# Reshaping a nanobody against a Spo0E family protein

The target is an aspartyl-phosphate phosphatase Spo0E family protein from an unclassified Synechococcus.

Target sequence: MDKAIREQHEQKINYLLSKRKHIEETSGYRVHPDLKLAYSWISDEIKHLKQKIYEQDHLQYEQKTE

Starting nanobody, numbered sequentially rather than by an antibody scheme: QVKLEESGGGLVQAGGSLRLSCAASGRTSSINAMGWFRQTPGKERELVAAINWSTGGTHYADSVKGRFTISRDNAKSTVYLQMNSLKPEDTAVYYCAAVTLARPLPYWGPGTQVTVSS

Predicted complex (target, then binder):
């Protein structure tokens, strides 16, 4: 169960990274102003998902050591 | 399809305050983020404030930090921009925007004029 949730988050992170890269590639050296809302959200969501994985790993570690 | 409708713009003296509202309708469950842009004639549109719809995380342009606050009401699919300590350089058309995963370009509202007199 926890492994499946972690994989779900990792797959979404990879998808979001792909979308962010596409925006970067179509925008050149700076993100087009009209795309900055999407770019900001994608970046925040990646950060949020990575934090969830970290917290899950930290909880599992604590359980294992107790 | 997402439809956006702004309100709350107008004329205000420097140092004053305004509160903008933007109501979203249509397929609002697909919205990932909402924000406010502004544009003056002859310049590119500028992202002023953004809010992540799931986390509540916010982002502001440097020029408005500490003066503007973005907030949301998820039950009404509405976002607000509280603008305090307004300056003449804040004069612009303000656009509400919403993004989904389906496309990187936002859905746009029609815009509302904010004019700050000195």
């Amino acid at each position: 169960m926890d492994k499946a949730i972690r994989e779900q988050h990792e797959q979404k992170i990879n998808y979001l990274l792909s979308k962010r890269k596409h925006i970067e590639e179509t925008s050149g050296y700076r993100v087009h102003p009209d795309l900055k809302l999407a770019y900001s959200w994608i970046s925040d969501e990646i950060k949020h998902l990575k934090q969830k994985i970290y917290e899950q790993d930290h909880l599992q570690y604590e359980q294992k050591t107790e | 399809q997402v439809k956006l409708e702004e309100s709350g713009g107008g004329l205000v003296q420097a140092g004053g305050s305004l509160r903008l509202s933007c109501a979203a309708s249509g397929r609002t469950s697909s919205i990932n983020a909402m924000g406010w842009f502004r544009q003056t004639p002859g310049k590119e549109r500028e992202l002023v404030a953004a809010i992540n719809w799931s986390t509540g995380g916010t982002h502001y342009a440097d020029s408005v930090k500490g003066r503007f606050t973005i907030s949301r009401d998820n039950a009404k699919s509405t976002v607000y921009l509280q603008m305090n300590s307004l300056k003449p350089e804040d004069t612009a058309v303000y656009y509400c925007a919403a993004v989904t995963l389906a496309r990187p370009l936002p859905y746009w509202g029609p815009g509302t004029q904010v004019t700050v007199s000195s």

Every structure here, and every gain, loss or lack of effect, is computed rather than measured.

## CDR3 and the target's aliphatic side chains

The first step puts leucine in place of the nanobody's Pro104, in CDR3, and predicted binding is improved. Proline rests against target Ile23 and Leu35, whereas leucine keeps Ile23 and exchanges Leu35 for Ala38. A longer, more flexible hydrophobic side chain plausibly suits this nonpolar patch, though the effects spread further. In CDR2, Asn52 gains hydrogen bonds to target Asp44 and Glu45, and Thr55 to Asp44. Meanwhile binder Ala33 leaves target Leu37, and binder Leu101 loses its backbone hydrogen bond to target Lys19. This variant becomes the reference, the best design so far and the one on which further replacements are made.

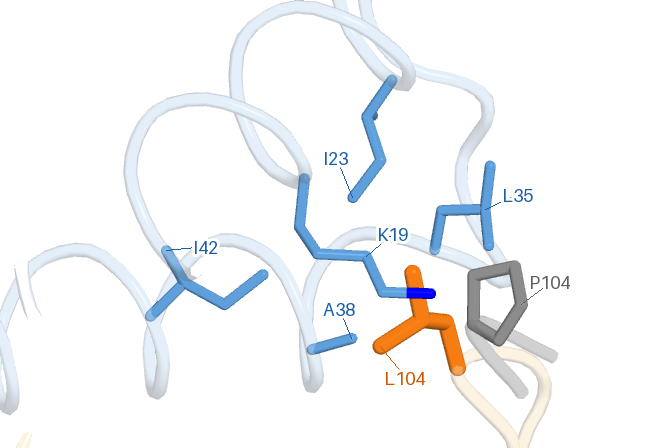
Leucine (orange) in place of Pro104 (gray), with target Lys19, Ile23, Leu35, Ala38 and Ile42 in blue. These views use one predicted model apiece and draw its polar contacts as dashes; the text counts only contacts that most of the models share.

## Around target Leu37, Trp41 and Glu45

Next come asparagine in place of Gly35 in CDR1 and, in CDR2, proline in place of Ser54 and valine in place of Thr55. The combination is predicted to be strongly deleterious, and the nanobody can no longer be placed reliably on the target. In the reference, Gly35 grazes target Leu37, Ser54 grazes target Glu45, and Thr55 lies against target His48 while hydrogen bonding to Asp44. Valine cannot make that bond and proline restricts the backbone, but any of the replacements could be responsible.

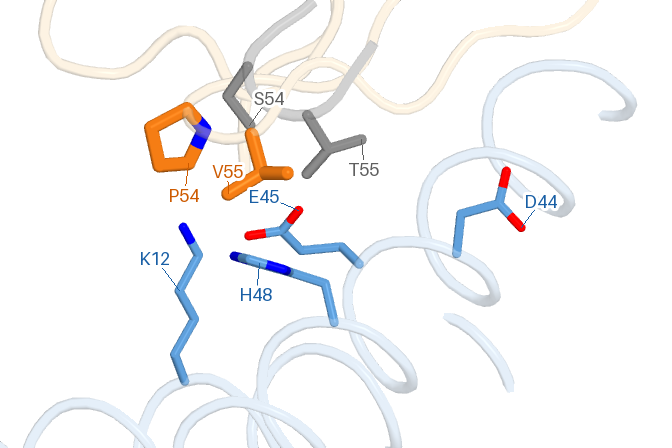
Valine in place of Thr55 and proline in place of Ser54, with target Lys12, Asp44, Glu45 and His48.

Alanine in place of the binder's Gly35, on its own, gives a far poorer predicted binder, with no dependable binding orientation. Only a methyl group has been added, at a position in faint contact with target Leu37. Glycine may leave room that this leucine needs, or permit a local conformation that a side chain disturbs.

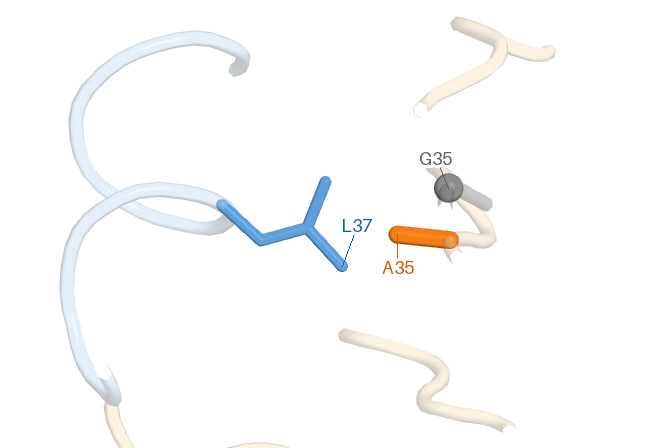
Alanine in place of Gly35, beside target Leu37.

With valine in place of Asn32 and leucine in place of Ala33 in CDR1, plus methionine in place of Pro106 in CDR3, the modelled interface deteriorates sharply. Asn32 and Ala33 both lie against target Trp41 in the reference, Asn32 adding a backbone hydrogen bond, while Pro106 just reaches target Asp34. Crowding around the tryptophan is a reasonable guess, but the new complex is too uncertain to show it.

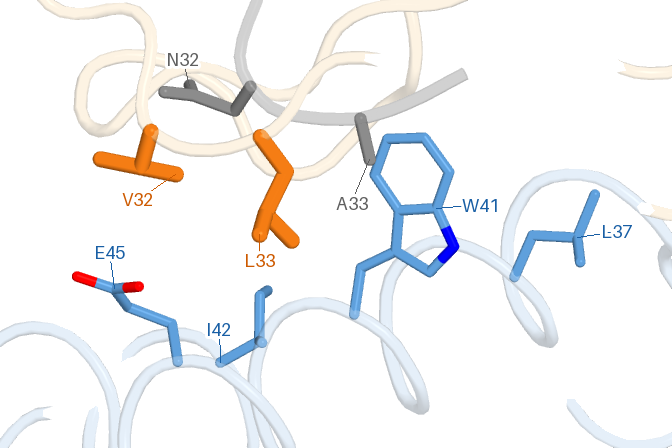
Leucine in place of Ala33 and valine in place of Asn32, with target Leu37, Trp41, Ile42 and Glu45.

Leucine in place of Ala33 is then combined with lysine in place of Ala98 and arginine in place of Pro106, both in CDR3. Predicted affinity is much lower, and no trustworthy arrangement emerges. Ala98 normally brushes target Leu37, so lysine may bring a long, charged chain into a tight, nonpolar spot. This step and the previous one both alter binder positions 33 and 106, and neither separates their effects.

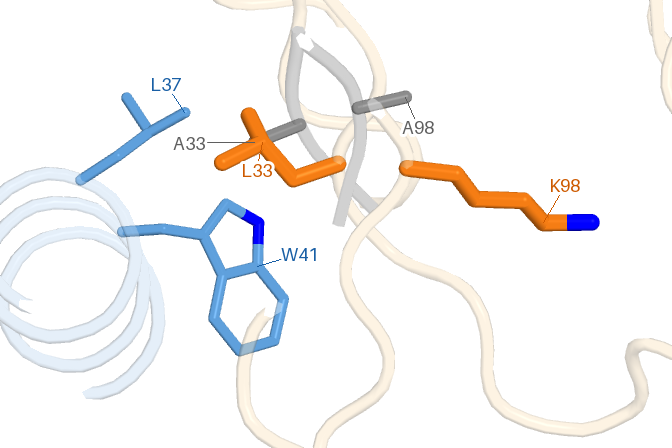
Leucine in place of Ala33 and lysine in place of Ala98, with target Leu37 and Trp41.

Glutamate in place of the binder's Gly35 greatly reduces predicted binding and leaves the docking unresolved. A carboxylate would be an awkward neighbour for target Leu37, but since alanine is also costly, simply having a side chain here is the more economical explanation.

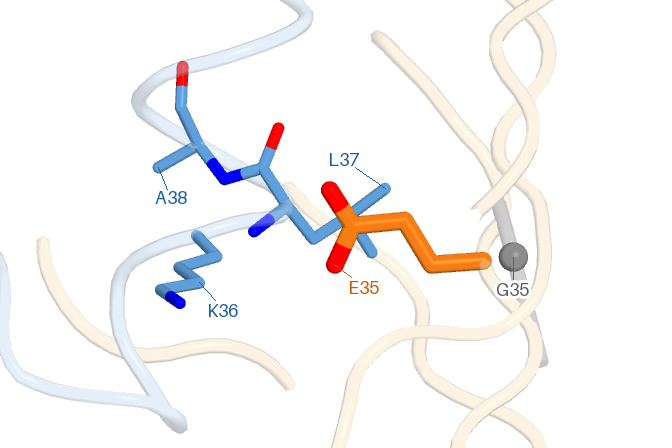
Glutamate in place of Gly35, superposed on the reference pose, with target Lys36, Leu37 and Ala38.

In CDR2, glycine in place of Ser54 is predicted to be neutral. Serine makes only glancing contact with target Glu45, and glycine makes no lasting contact at all, so the hydroxyl seems to contribute little at this stage. The reference keeps its serine.

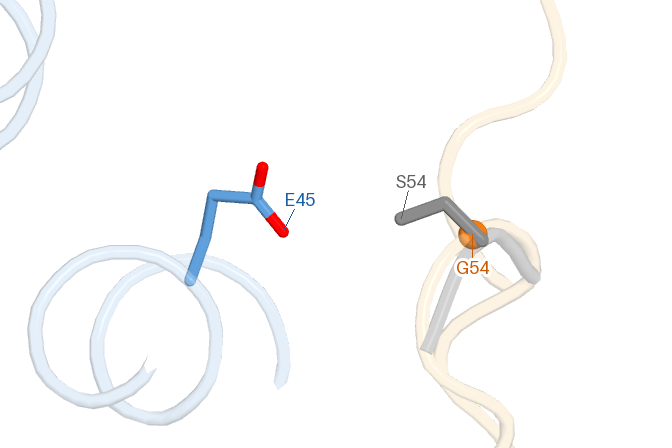
Glycine in place of Ser54, with target Glu45.

The next step puts arginine in place of Gly35 and, in CDR3, leucine in place of Ala97 and threonine in place of Leu105. This is a much poorer predicted binder, without a credible placement on the target. Gly35 and Ala97 both skim target Leu37 and are now considerably enlarged, while threonine offers less hydrophobic surface where Leu105 met target Leu35. The result fits the other replacements of Gly35, although it cannot be assigned to that position alone.

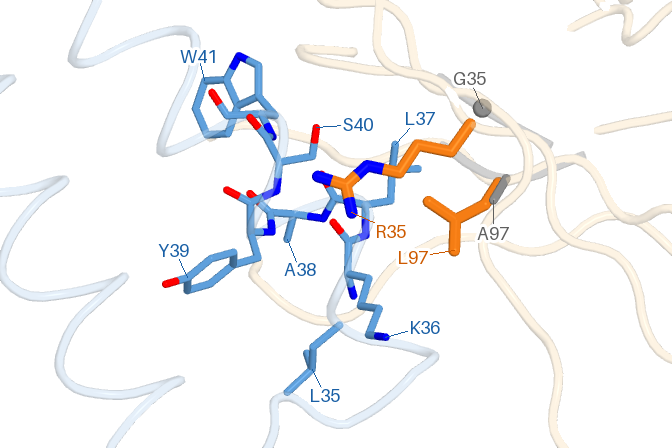
Arginine in place of Gly35 and leucine in place of Ala97, superposed on the reference pose, with the target stretch from Leu35 to Trp41.

Aspartate in place of Ser54, tyrosine in place of Leu101 and glycine in place of Leu104 together lower the nanobody's predicted affinity steeply. The new contacts cannot be read with confidence, but the old ones suggest possible causes. Aspartate brings negative charge near target Glu45, tyrosine must fit where leucine met target Tyr15 and Trp41, and glycine removes the side chain that covered target Ile23 and Ala38.

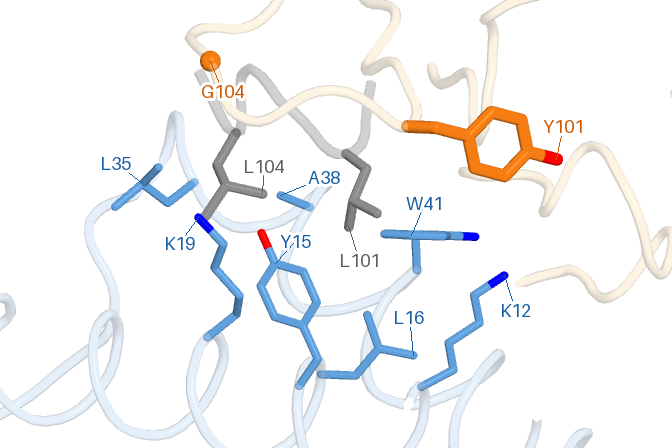
Glycine in place of Leu104 and tyrosine in place of Leu101, superposed on the reference pose, with target residues including Tyr15, Lys19, Ala38 and Trp41.

## CDR2 and CDR3 around target Trp41

With tryptophan in place of Ala50 in CDR2, the modelled interface improves. Alanine hardly reaches target Leu37 and Ser40, whereas the indole lies against both and extends to Trp41 and Asp44. It appears to fill unused space along this helix, so a faint contact with Leu37 can mean room to grow, even though it did not at Gly35. Binder Ser54 gains a hydrogen bond to target Glu45, and binder Thr55 loses its bond to target Asp44. Trp50 joins Leu104 in the reference.

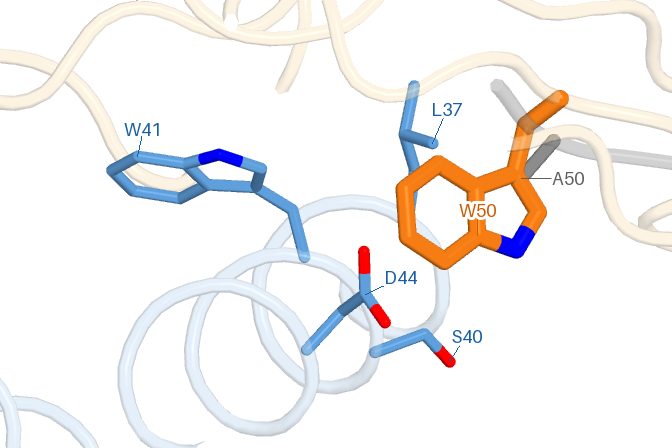
Tryptophan in place of Ala50, with target Leu37, Ser40, Trp41 and Asp44.

Methionine in place of Leu101, in CDR3, leaves predicted binding essentially unchanged. It retains target Tyr15 and Trp41 and adds Lys12 and Leu16, while binder Leu104 picks up target Lys19. The wider contact brings no evident benefit, perhaps because ordering a flexible methionine has its own cost. Leu101 stays.

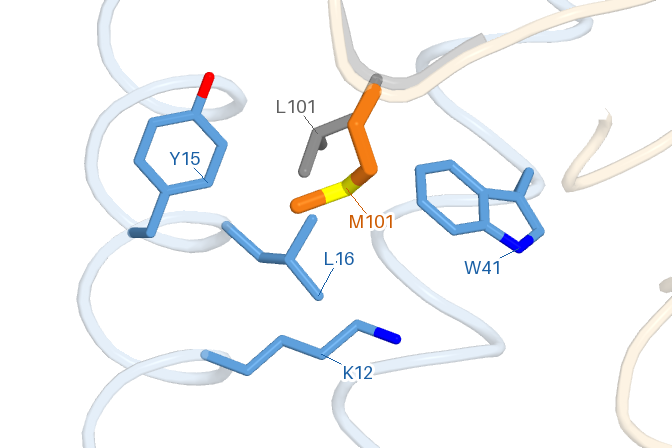
Methionine in place of Leu101, with target Lys12, Tyr15, Leu16 and Trp41.

A nanobody with leucine in place of Asn52, valine in place of Ala97 and serine in place of Leu101 is a poorer predicted binder. Leu52 contacts target Ser40, Trp41 and Asp44 but cannot reproduce asparagine's hydrogen bonds to Asp44 and Glu45. Ser101 gives up target Tyr15 and Trp41, while Val97 meets target Leu37 more fully. Elsewhere in the binder, Asn32 loses its backbone bond to target Trp41, Ala33 shifts from that tryptophan to target Leu37, framework Phe37 moves from Leu37 to target Pro33, and Trp50 reaches target Lys36. The added packing apparently fails to offset the losses around Trp41 and the acidic pair, and the reference stands.

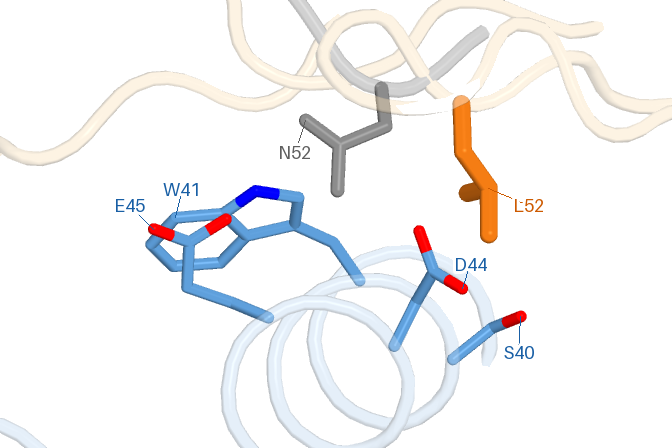
Leucine in place of Asn52, with target Ser40, Trp41, Asp44 and Glu45.

Tyrosine in place of the binder's Asn52, tried alone, is predicted to be highly deleterious and yields no well-defined complex. The compact amide sits against target Trp41 while bonding to Asp44 and Glu45, a geometry that a large phenol probably cannot match.

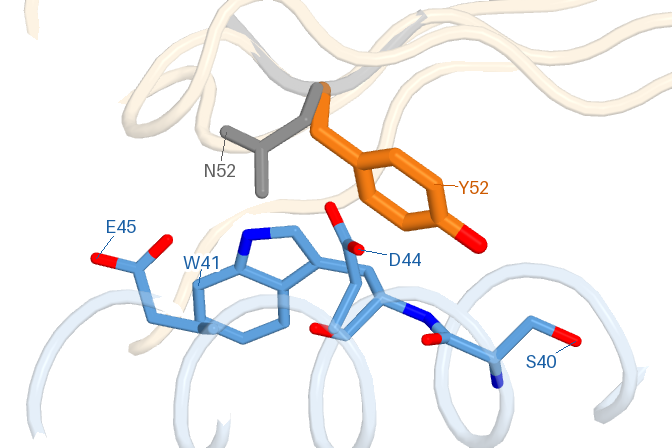
Tyrosine in place of Asn52, superposed on the reference pose, with target Ser40, Trp41, Asp44 and Glu45.

## The target surface from His32 to Glu45

The following step touches every CDR, with aspartate in place of Asn32, tyrosine in place of Trp50 and tryptophan in place of Leu105. Predicted affinity is higher. Asp32 stays against target Trp41, though without the backbone hydrogen bond. Tyr50 gives up target Asp44 but still covers Leu37, Ser40 and Trp41, and now hydrogen bonds to the Ser40 side chain and the backbone of Ser40 and Trp41. Trp105 keeps target Leu35 and spreads onto His32 and Asp34.

Nearby, binder Phe37, His59 and Leu101 gain contact with target Asp34, Asp44 and Leu16 respectively, while binder Leu104 leaves target Ile23. The tyrosine hydroxyl and the broader ring at 105 are both plausible contributors, but no replacement is tested separately. All three pass into the reference.

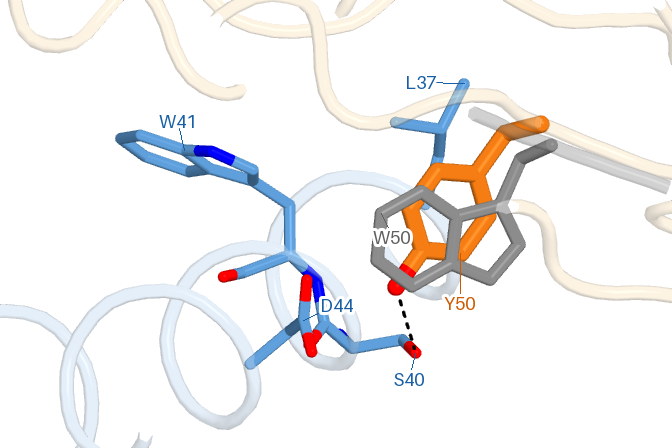
Tyrosine in place of Trp50, with target Leu37, Ser40, Trp41 and Asp44.

Predicted binding is greatly reduced by leucine in place of Pro106 in CDR3. Proline only skims target Asp34, whereas leucine settles against target Leu37. Binder Tyr50 gains a hydrogen bond to target Asp44 but loses its bond to the Trp41 backbone, binder Asn52 loses its bond to Asp44, and binder Phe37 leaves target Asp34. Proline may matter mainly for shaping the loop, since these contact changes do not obviously account for so large a drop.

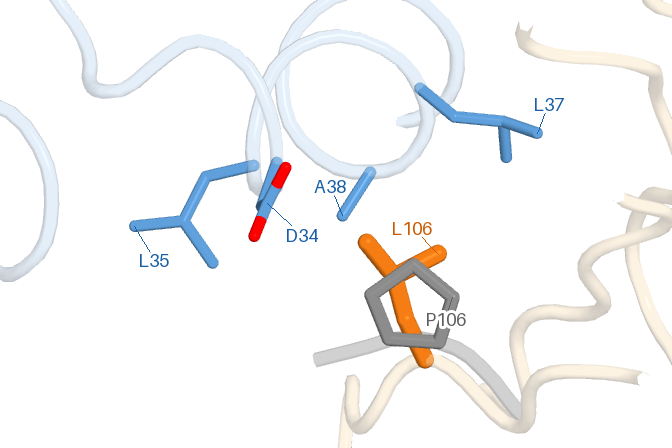
Leucine in place of Pro106, with target Asp34, Leu35, Leu37 and Ala38.

Tyrosine in place of Asn52, now with Tyr50 as its neighbour, makes a far poorer predicted binder. This time the contacts can be read: the ring lies against target Trp41 and Asp44, with hydrogen bonds to Asp44 and the Ser40 backbone. However, the bond to target Glu45 is gone, binder Tyr50 loses its bonds to the target backbone, and binder Phe37 parts from target Asp34. The two tyrosines may compete for one stretch of helix, and position 52 seems ill suited to a ring beside either aromatic at 50.

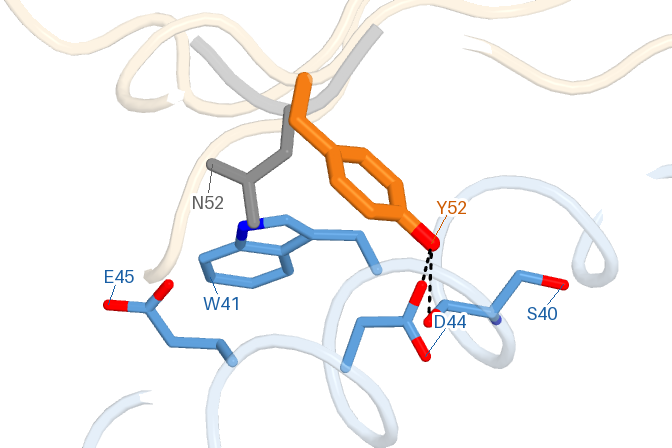
Tyrosine in place of Asn52, with target Ser40, Trp41, Asp44 and Glu45.

With lysine in place of Val99 in CDR3, the modelled interface deteriorates severely and no convincing binding mode remains. Valine sits against target Leu37, so lysine would probably force both extra length and a charge into a hydrophobic contact. The reference keeps Val99.

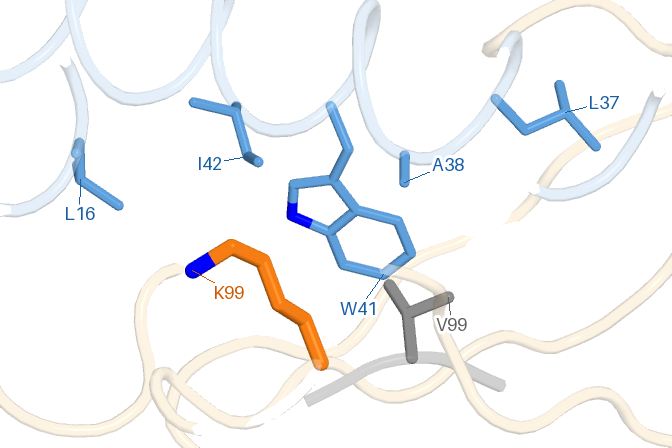
Lysine in place of Val99, with target Leu16, Leu37, Ala38, Trp41 and Ile42.

## The interface as a whole

The best design carries aspartate in place of Asn32, tyrosine in place of Ala50, leucine in place of Pro104 and tryptophan in place of Leu105. It is a far better predicted binder than the starting nanobody, although its interface is modelled with only moderate confidence.

Final sequence: QVKLEESGGGLVQAGGSLRLSCAASGRTSSIDAMGWFRQTPGKERELVAYINWSTGGTHYADSVKGRFTISRDNAKSTVYLQMNSLKPEDTAVYYCAAVTLARLWPYWGPGTQVTVSS

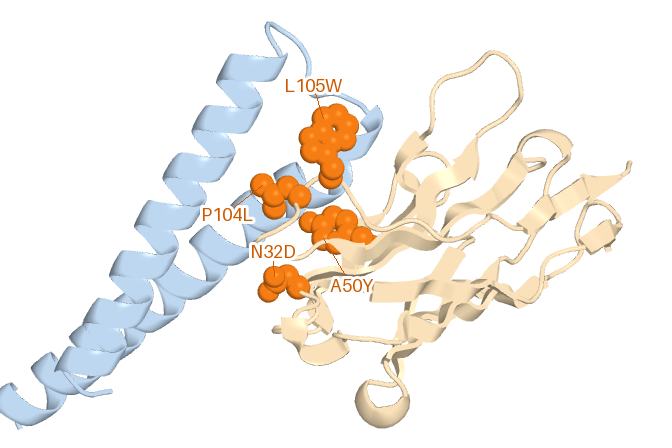
The final complex, with the target in pale blue, the nanobody in pale orange and the side chains that differ from the start as orange spheres.

The predictions favor a binder that fits closely around target Leu37 and Trp41. Binder Phe37, Leu47 and Val99 give the leucine hydrophobic neighbours, binder Asp32, Ala33 and Leu101 line the tryptophan, and an aromatic at position 50 spans both. In CDR3, leucine and methionine do about equally well at 101, leucine is preferred to proline at 104, and tryptophan at 105 belongs to the best combination.

Polar contacts flank this core. A small amide at binder position 52 suits target Asp44 and Glu45, with binder Ser54 also bonding to Glu45. At the other end, framework Glu44 and Arg45, which were never varied, form salt bridges with target Arg30 and Asp34 respectively.

The predictions disfavor every side chain tried in place of the binder's Gly35, as well as tyrosine at 52, lysine at 99 and the loss of Pro106. Enlarging Ala33, Ala97 or Ala98 is also suspect, though this was tried only in combinations. Sparse contact alone is a poor guide to where bulk will help: it is favored at position 50, while the lightly engaged Gly35 and Pro106 are predicted to be best left alone.